# An antibody Fv against N-acetylglutamate synthase

The target is N-acetylglutamate synthase from Bacteroidota, possibly a single domain of it.

Target sequence: MKINYHKKKFKAVDNSATGEVDQNTLFHYSQEGDVLWAVYQGSKIRLGTITGVVKEDGTLEFSYQHVNEHGEIKSGKCVSQPEILEDGRIKLHEQWQWDNDGSRGESILEEVKLSDN

Starting Fv, numbered sequentially along each chain: VH: EVQLVESGGGLVQPGGSLRLSCVASGFTFSNYFMNWVRQAPGKGLEWLSYISPSGNTKYYADSVKGRFTISRDNAKNSMYLQMNSLRAEDTAVYYCVRKRKGDYGYDESDIIGSWGQGTLVTVSS VL: DIVMTQSPLSLPVTPGEPASISCRSSQSLKFVDDNFLDWYLQKPGQSPQLLIYLATNRLSGVPDRFSGSGSGTDFTLKISRVEAEDVGVYYCMQSLFRITFGQGTRLEIK

Predicted structure:
């Protein structure tokens, strides 16, 4: 099934403690063809960006970078597997890795409905 | 040293209920997704469920969805599996499983303790 | 879910001979530089024990006759000289996403 991420918003529902995004971080996804990009911010994230690709099965592979609350620039890689919820929203199951030290974690993002804004 | 210890297995009749516990030590339990896996006698390994670090996200294999409920208490370093409406095919050894820590510079003691020893559940009339 | 397929499912081996077990995944298990594929041995009456993690890394204390190789979707566990203590069922497991297992390969001495 083809998944389109264009103009979708996501919130982190869960994350490993070594990650910096949380439920107050909002992600704005955009897509053109198989190219994905996003901006995210909130909580510990002053500004973050994502650039990556959407695979045929809807899996996302991307790099991210952001400025955290301490002014540090942090970056990493992520692979994200979509799940379509019964109400049609997308849940993203993510494996991520920091570029600087190779440490890894997992996170779950969930699509935000417009009424939740 | 990472350790996972299951308990709560036993003999139960079809249609009955049982609650399994998994107590964790040697790592920051609240940082990890946790899993239940089972193995029926003479059969392969079957993933059953996972629960997110906060406990807010839970996922189940189709074979147990609607009958089993995973939960966790991070203050007690514990995960639970509430099993209701048990069937003969639920007879198995049940394991709690943590995925290996993915941090740079792995500690092998952390890797070794990623599976519990298992607790036997027997569903028989 | 990522489907893991093992072959062979039954592997009789004469002691001292090599053994090879294949594991194939329905999706690539490679993320950055690592393949999220582990090999376990379950000896009779025991819980599974880890042998190889991230496709190629032998756990400390595991004999050097065990080796893992492969990348992406194709992985192999090799035992250079099978010993009696190697009897059991070998499982591959992926942990890139929701954990899934191969069917198991029963290694028997004959």
């Amino acid at each position: 099934m083809k998944i389109n991420y264009h103009k979708k918003k996501f919130k982190a529902v869960d994350n490993s403690a070594t990650g910096e995004v949380d439920q107050n971080t909002l992600f704005h996804y955009s897509q053109e063809g198989d190219v994905l990009w996003a901006v995210y911010q909130g909580s510990k994230i002053r500004l973050g960006t994502i650039t990556g690709v959407v695979k045929e099965d809807g899996t996302l592979e991307f790099s991210y970078q952001h400025v955290n609350e301490h002014g540090e620039i942090k970056s990493g890689k992520c692979v994200s597997q979509p799940e379509i919820l019964e109400d049609g929203r997308i849940k993203l199951h993510e494996q991520w890795q920091w570029d600087n030290d190779g440490s890894r974690g997992e996170s779950i993002l969930e699509e935000v409905k417009l009424s939740d804004n | 040293e990472v350790q996972l210890v299951e308990s709560g297995g036993g003999l139960v009749q079809p249609g009955g209920s049982l609650r399994l516990s998994c107590v964790a030590s040697g790592f920051t339990f609240s940082n990890y997704f946790m899993n239940w896996v089972r193995q029926a006698p003479g059969k392969g390994l079957e993933w059953l469920s996972y629960i997110s670090p906060s406990g807010n996200t839970k996922y189940y294999a189709d074979s147990v969805k609607g009958r089993f409920t995973i939960s966790r208490d991070n203050a007690k370093n514990s995960m639970y599996l509430q099993m209701n409406s048990l069937r003969a095919e639920d007879t198995a050894v049940y394991y709690c499983v943590r995925k290996r820590k993915g941090d740079y510079g792995y500690d092998e003691s952390d890797i070794i303790g990623s599976w519990g020893q298992g607790t036997l559940v027997t569903v028989s009339s | 879910d990522i489907v893991m397929t093992q072959s062979p499912l039954s592997l009789p081996v004469t002691p001292g001979e090599p053994a090879s077990i294949s594991c194939r995944s329905s999706q690539s298990l490679k993320f950055v530089d690592d393949n999220f594929l582990d090999w376990y041995l379950q000896k009779p009456g025991q819980s599974p024990q880890l042998l190889i993690y991230l496709a190629t890394n032998r756990l400390s204390g595991v004999p050097d006759r065990f080796s893992g190789s492969g990348s992406g979707t194709d992985f192999t566990l090799k035992i250079s000289r099978v010993e009696a203590e190697d009897v059991g069922v070998y499982y591959c497991m992926q942990s890139l996403f929701r954990i899934t297992f191969g069917q198991g390969t029963r290694l028997e001495i004959k």

Every structure and binding outcome here comes from computation rather than experiment.

## The light-chain loops and CDR-H2

The first trial changes light phenylalanine 31 to tyrosine and light serine 95 to tyrosine. Phe31 lies across target Lys77 to Val79 and Gln95 to Gln97, while Ser95 grazes target Gln95. One would expect this variant to bind far more weakly than its parent, the starting design. No reliable pose emerges; either the added hydroxyl or the new ring may crowd the site.

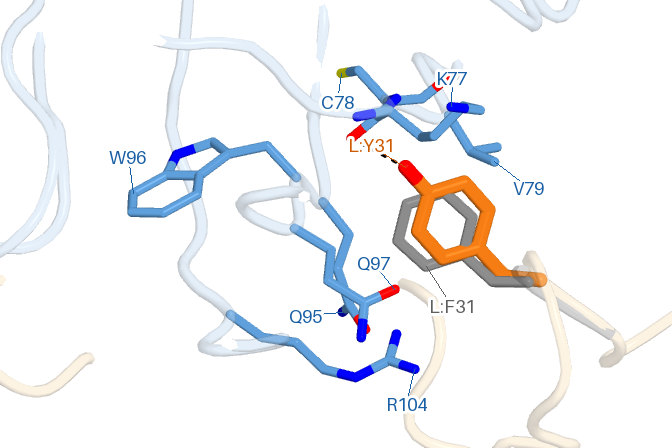
Light phenylalanine 31 to tyrosine near target Val79 and Trp96, with the old side chain gray, the new one orange and target residues blue. In every panel, a dashed line is a polar contact in that particular model; the text follows the consensus of the predictions, so the two can differ.

Next come heavy serine 54 to glutamine and heavy threonine 57 to valine. Ser54 hydrogen-bonds to target Asp14, and Thr57 touches target Ile108. The pair strengthens the predicted interaction and is carried forward. Gln54 retains a backbone bond to Asp14 and reaches the backbone of target Asn15, while Val57 offers Ile108 a nonpolar partner. Either could help.

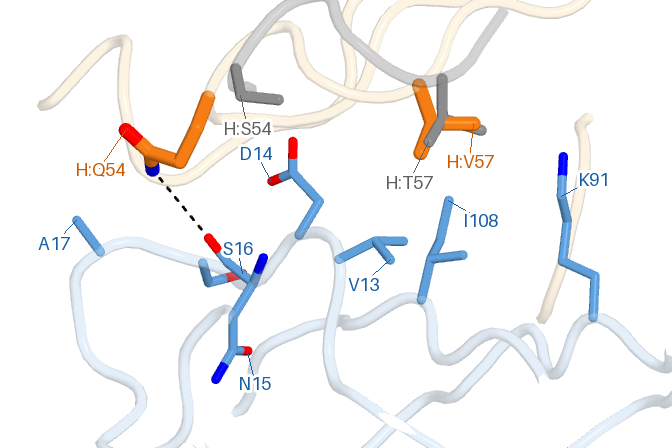
Heavy serine 54 to glutamine and threonine 57 to valine, with target Asp14, Asn15 and Ile108.

Heavy serine 52 to phenylalanine is tried with heavy proline 53 to histidine. Ser52 hydrogen-bonds to target Asp14, and Pro53 rests against target Asn15 and Ser16. Relative to the parent, the modelled interaction is much weaker, with no dependable pose. Two aromatic rings probably overfill this turn.

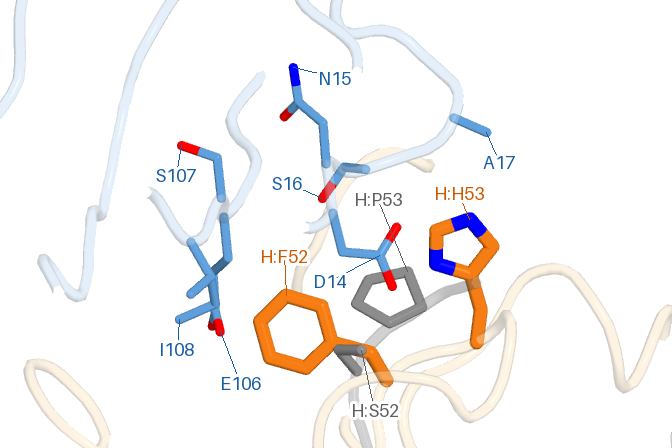
Heavy serine 52 to phenylalanine and proline 53 to histidine, with target Asp14 to Ala17.

The next trial combines heavy valine 57 to phenylalanine with heavy aspartate 103 to glutamate. Val57 contacts target Ile108, and Asp103 bonds to the backbone of target Arg104. One would expect far weaker binding. The model finds no convincing arrangement, perhaps because phenylalanine is too large beside Ile108, though the glutamate may contribute.

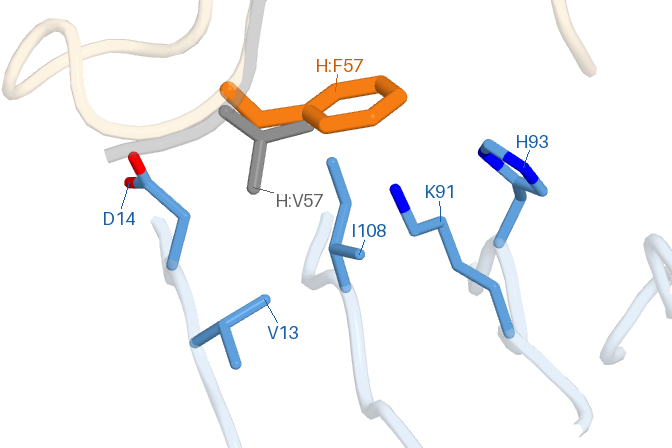
Heavy valine 57 to phenylalanine, with target Lys91, His93 and Ile108.

## Around CDR-H3

Heavy tyrosine 106 to glutamate alters a residue with no steady target contact in the parent. This replacement strengthens predicted binding and is kept. Glu106 makes no lasting contact either, but heavy Lys101 gains a bond to the backbone of target Arg104, and heavy Asp103 settles against that arginine. The benefit seems indirect, possibly through loop shape.

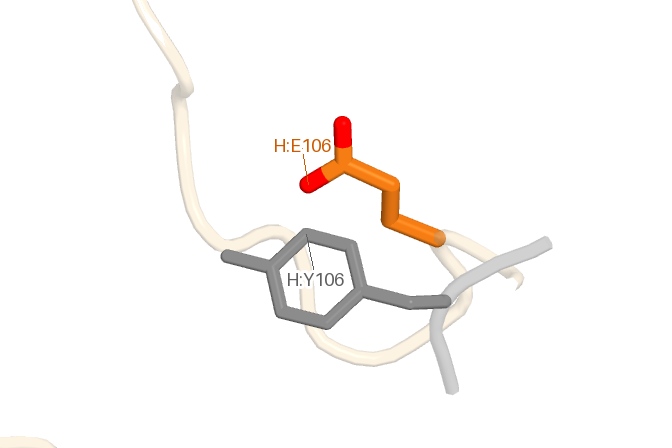
Heavy tyrosine 106 to glutamate, with no target residue close enough to draw.

Three replacements follow: heavy aspartate 103 to threonine, heavy tyrosine 104 to glycine and light serine 95 to leucine. Asp103 touches target Ser103 and Arg104, Tyr104 meets target Gly102, and Ser95 skims target Gln95. Relative to the parent, the computed interaction is stronger, and all three stay. Yet Thr103 and Leu95 only brush the target, and Gly104 has no steady partner. The contacts do not explain the gain.

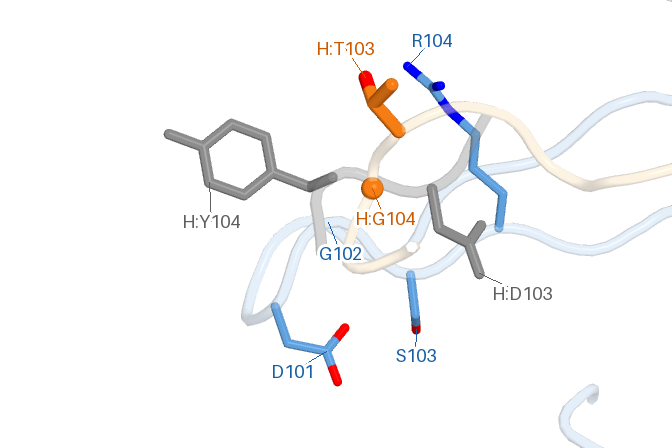
Heavy aspartate 103 to threonine and tyrosine 104 to glycine, with target Asp101 to Arg104.

## The light-chain face

Light phenylalanine 31 to histidine revisits the ring spanning the target's Val79 and Gln95 strands. One would expect the variant to bind more weakly than the parent. His31 hydrogen-bonds to target Arg104, but of the old partners it keeps only Cys78 and Val79, and light Val32 loses target Gln97. New polar bonds apparently cannot repay the lost broad packing.

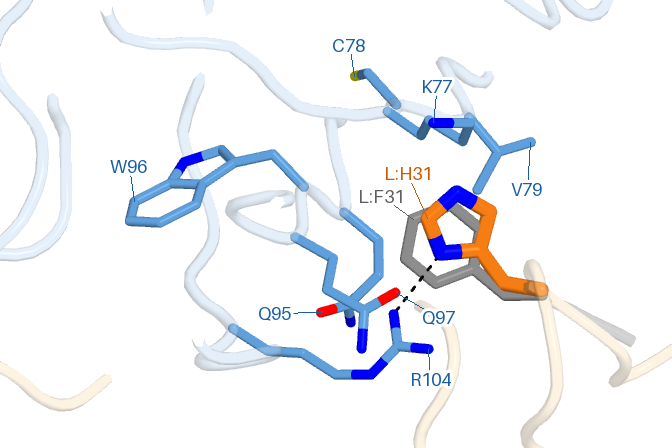
Light phenylalanine 31 to histidine, with target Cys78, Val79 and Arg104.

Light phenylalanine 36 to tryptophan enlarges a ring lying against target Gln95 and Arg104. The replacement weakens the predicted interaction. Trp36 keeps both partners and light Phe97 gains target Ser80, but light Leu96 stops packing against Gln95. The bigger ring may displace its neighbors.

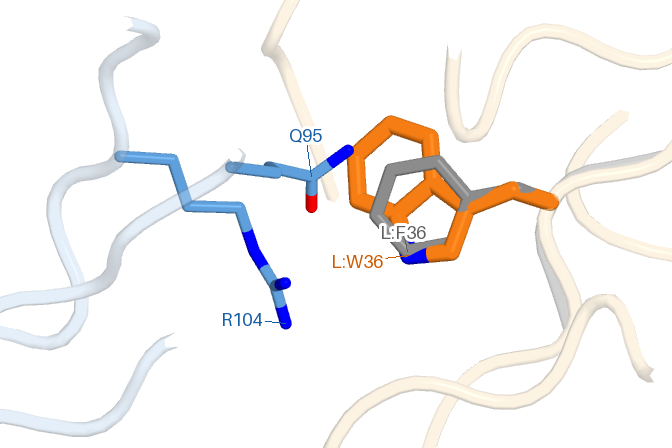
Light phenylalanine 36 to tryptophan, with target Gln95 and Arg104.

Light phenylalanine 36 to serine comes with light phenylalanine 97 to valine. Phe36 covers target Gln95 and Arg104, and Phe97 covers target Val79, Gln81 and His93. Relative to the parent, modelled binding is far weaker, and no trustworthy pose remains. Removing both rings probably strips away too much buried surface.

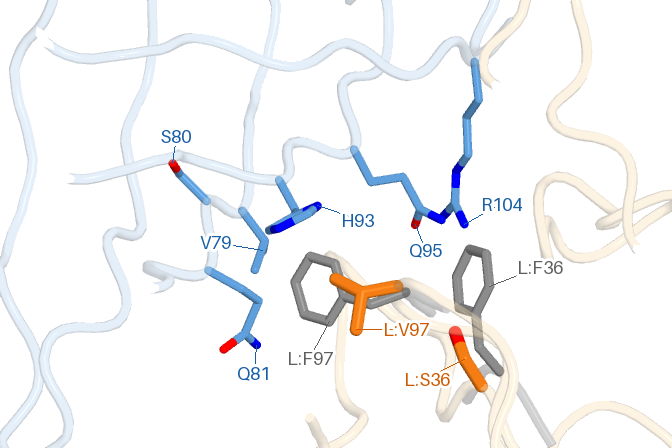
Light phenylalanine 36 to serine and phenylalanine 97 to valine, with target Val79, Gln81, Gln95 and Arg104.

Light leucine 96 to glutamate changes a residue that lies against target Gln95 and bonds to it through its own backbone. One would expect much weaker binding. Glu96 keeps the bond but loses the packing, and partly burying a charge is likely costly.

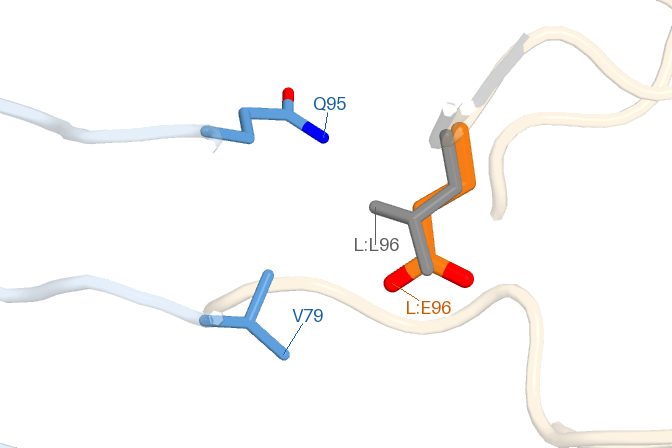
Light leucine 96 to glutamate, with target Val79 and Gln95.

## The heavy-chain loops and their light-chain neighbors

Heavy asparagine 31 to isoleucine is paired with heavy lysine 101 to leucine. Asn31 hydrogen-bonds along target Ser16 to Thr18, while Lys101 bonds to Ser16 and touches target Arg104. The pair strengthens the predicted interaction and joins the parent. Ile31 packs against Ser16 and Thr18, and Leu101 lies along target Arg104 to Glu106, its backbone bonding to Arg104. This nonpolar packing plausibly outweighs losses such as heavy Tyr59's contacts with target Glu83.

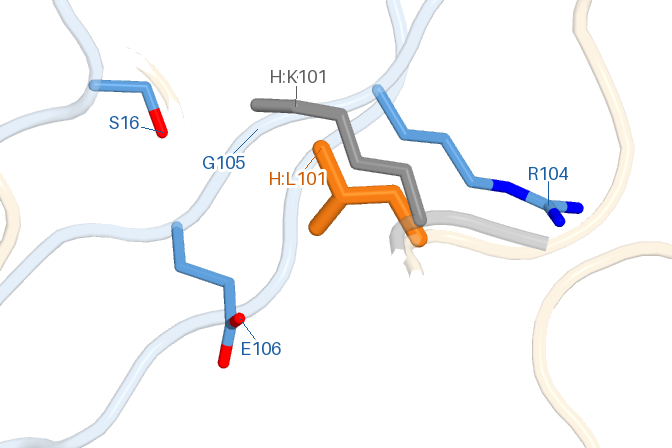
Heavy lysine 101 to leucine, with target Ser16 and Arg104 to Glu106.

The next trial changes heavy serine 30 to arginine, asparagine 56 to alanine and glycine 102 to lysine. Ser30 shares a backbone bond with target Ala17, Asn56 bonds to target Val13 and Asp14, and Gly102 grazes target Arg104. Relative to the parent, computed binding is weaker. Lys102 gains contacts with Arg104, but the Ala17 and Val13 bonds disappear, and heavy Ile31 and Gln54 each lose a bond. The grip on this target segment seems to loosen.

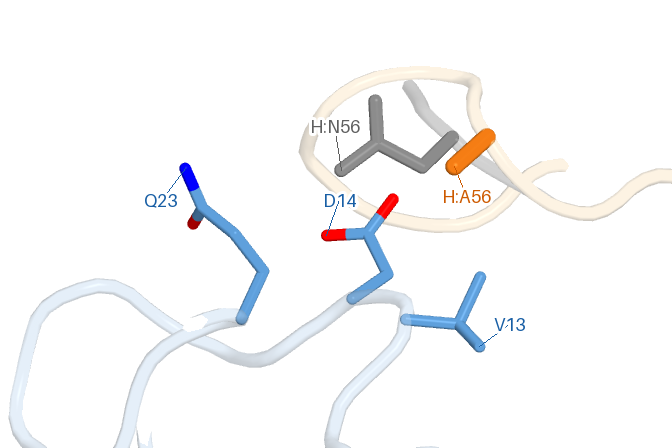
Heavy asparagine 56 to alanine, with target Val13, Asp14 and Gln23.

Heavy glutamine 54 to phenylalanine accompanies light leucine 96 to valine. Gln54 bonds to target Asp14 and Asn15, and Leu96's backbone bonds to target Gln95. One would expect far weaker binding, with no credible pose. Phenylalanine cannot supply glutamine's side-chain bond, though the valine could also matter.

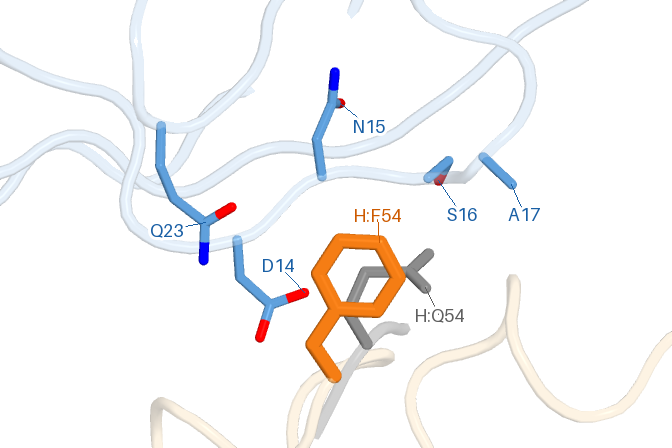
Heavy glutamine 54 to phenylalanine, with target Asp14 to Ala17.

Heavy glycine 55 to arginine, heavy valine 57 to serine and light phenylalanine 97 to methionine come together. Gly55's backbone bonds to target Asp14, Val57 touches target Ile108, and Phe97 meets target Val79, Gln81 and His93. The combination greatly weakens the predicted interaction. Arg55 keeps its bond and Ser57 adds one to target Lys91, but Met97 misses His93, and heavy Ser30 and Ile31 lose bonds to target Ala17 and Ser16. The cost may be spread across both chains.

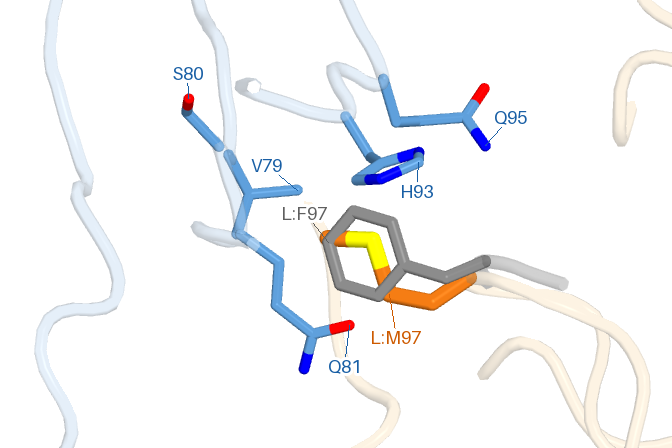
Light phenylalanine 97 to methionine, with target Val79, Gln81 and His93.

Heavy glutamine 54 to serine restores the starting residue, alongside heavy leucine 101 to glycine. Gln54 holds target Asp14 and Asn15, and Leu101 covers target Arg104 to Glu106. Relative to the parent, modelled binding is much weaker. Ser54 bonds only to Asp14, Gly101 scarcely reaches Arg104, and heavy Ser30 and Ile31 lose target Ala17 and Ser16. Removing leucine probably leaves a gap.

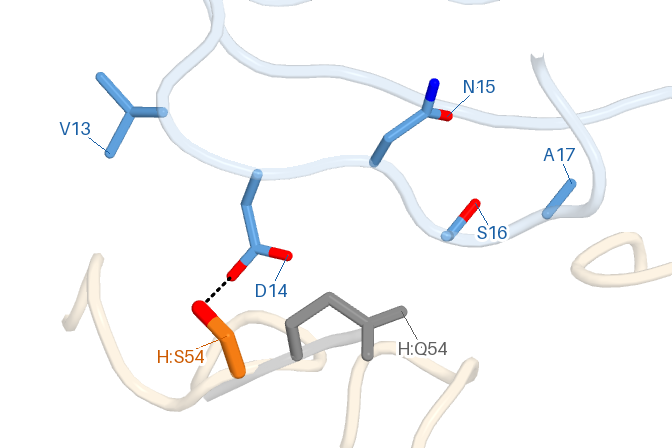
Heavy glutamine 54 to serine, with target Val13 to Ala17.

Heavy leucine 101 to glycine returns with heavy proline 53 to threonine. Leu101 lies along target Arg104 to Glu106, and Pro53 against target Asn15 and Ser16. One would expect far weaker binding than the parent's. Thr53 bonds to target Asp14 and Asn15, but Gly101 again makes little contact, and heavy Ile31 no longer packs against target Ser16 and Thr18. The shared glycine is a suspect, though never tested alone.

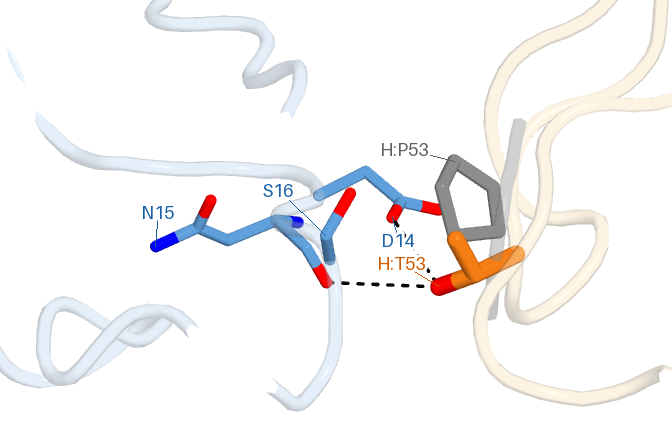
Heavy proline 53 to threonine, with target Asp14, Asn15 and Ser16.

Heavy serine 52 to glycine is combined with heavy leucine 101 to isoleucine. Ser52 bonds to target Asp14, and Leu101 spans target Arg104 to Glu106. The pair sharply weakens the predicted interaction. Both new residues only skim the target, and heavy Ser30 and Ile31 again lose contacts. The missing hydroxyl, isoleucine's different branching, or both may be responsible.

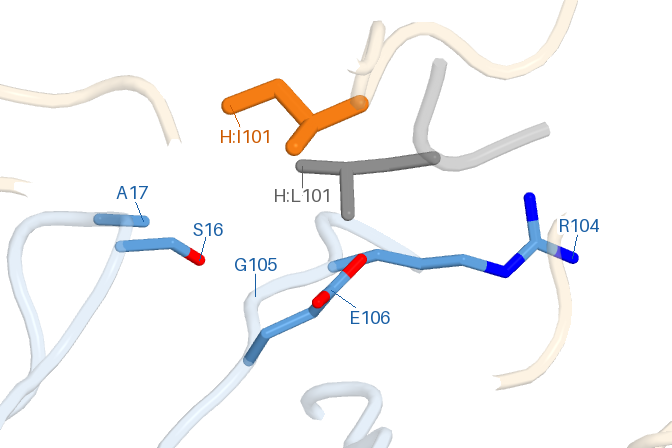
Heavy leucine 101 to isoleucine, with target Ser16 and Arg104 to Glu106.

## The whole interface

The best design carries heavy Ile31, Gln54, Val57, Leu101, Thr103, Gly104 and Glu106, plus light Leu95. It is predicted to bind far more strongly than the starting design, with a confidently modelled interface.

Final sequence: VH: EVQLVESGGGLVQPGGSLRLSCVASGFTFSIYFMNWVRQAPGKGLEWLSYISPQGNVKYYADSVKGRFTISRDNAKNSMYLQMNSLRAEDTAVYYCVRKRLGTGGEDESDIIGSWGQGTLVTVSS VL: DIVMTQSPLSLPVTPGEPASISCRSSQSLKFVDDNFLDWYLQKPGQSPQLLIYLATNRLSGVPDRFSGSGSGTDFTLKISRVEAEDVGVYYCMQLLFRITFGQGTRLEIK

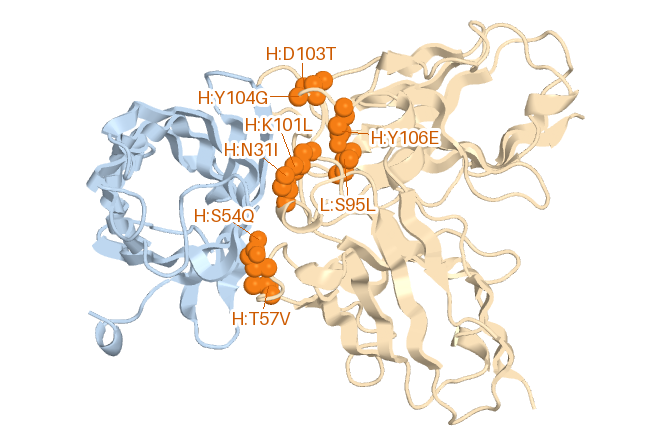
The final complex, with the target pale blue, the binder pale orange and changed side chains as orange spheres.

On the heavy chain, the predictions favor a hydrogen-bonding turn around target Asp14, with small Ser52, Pro53, Gln54, Gly55 and Asn56. They also favor aliphatic side chains: Ile31 against target Ser16 and Thr18, Val57 against target Ile108, and Leu101 along target Arg104 to Glu106. Most of these preferences rest on combined replacements. Salt bridges from heavy Lys99 to target Glu106 and light Asp34 to target Arg104 persist but go untested.

On the light chain, the predictions favor phenylalanines at 31, 36 and, less certainly, 97, covering the target strands around Val79 and Gln95, with leucine at 96. They argue against a polar ring at light 31, a larger ring at light 36 and a negative charge at light 96. More tentatively, they discourage aromatic bulk in CDR-H2 and shrinking or rebranching heavy Leu101.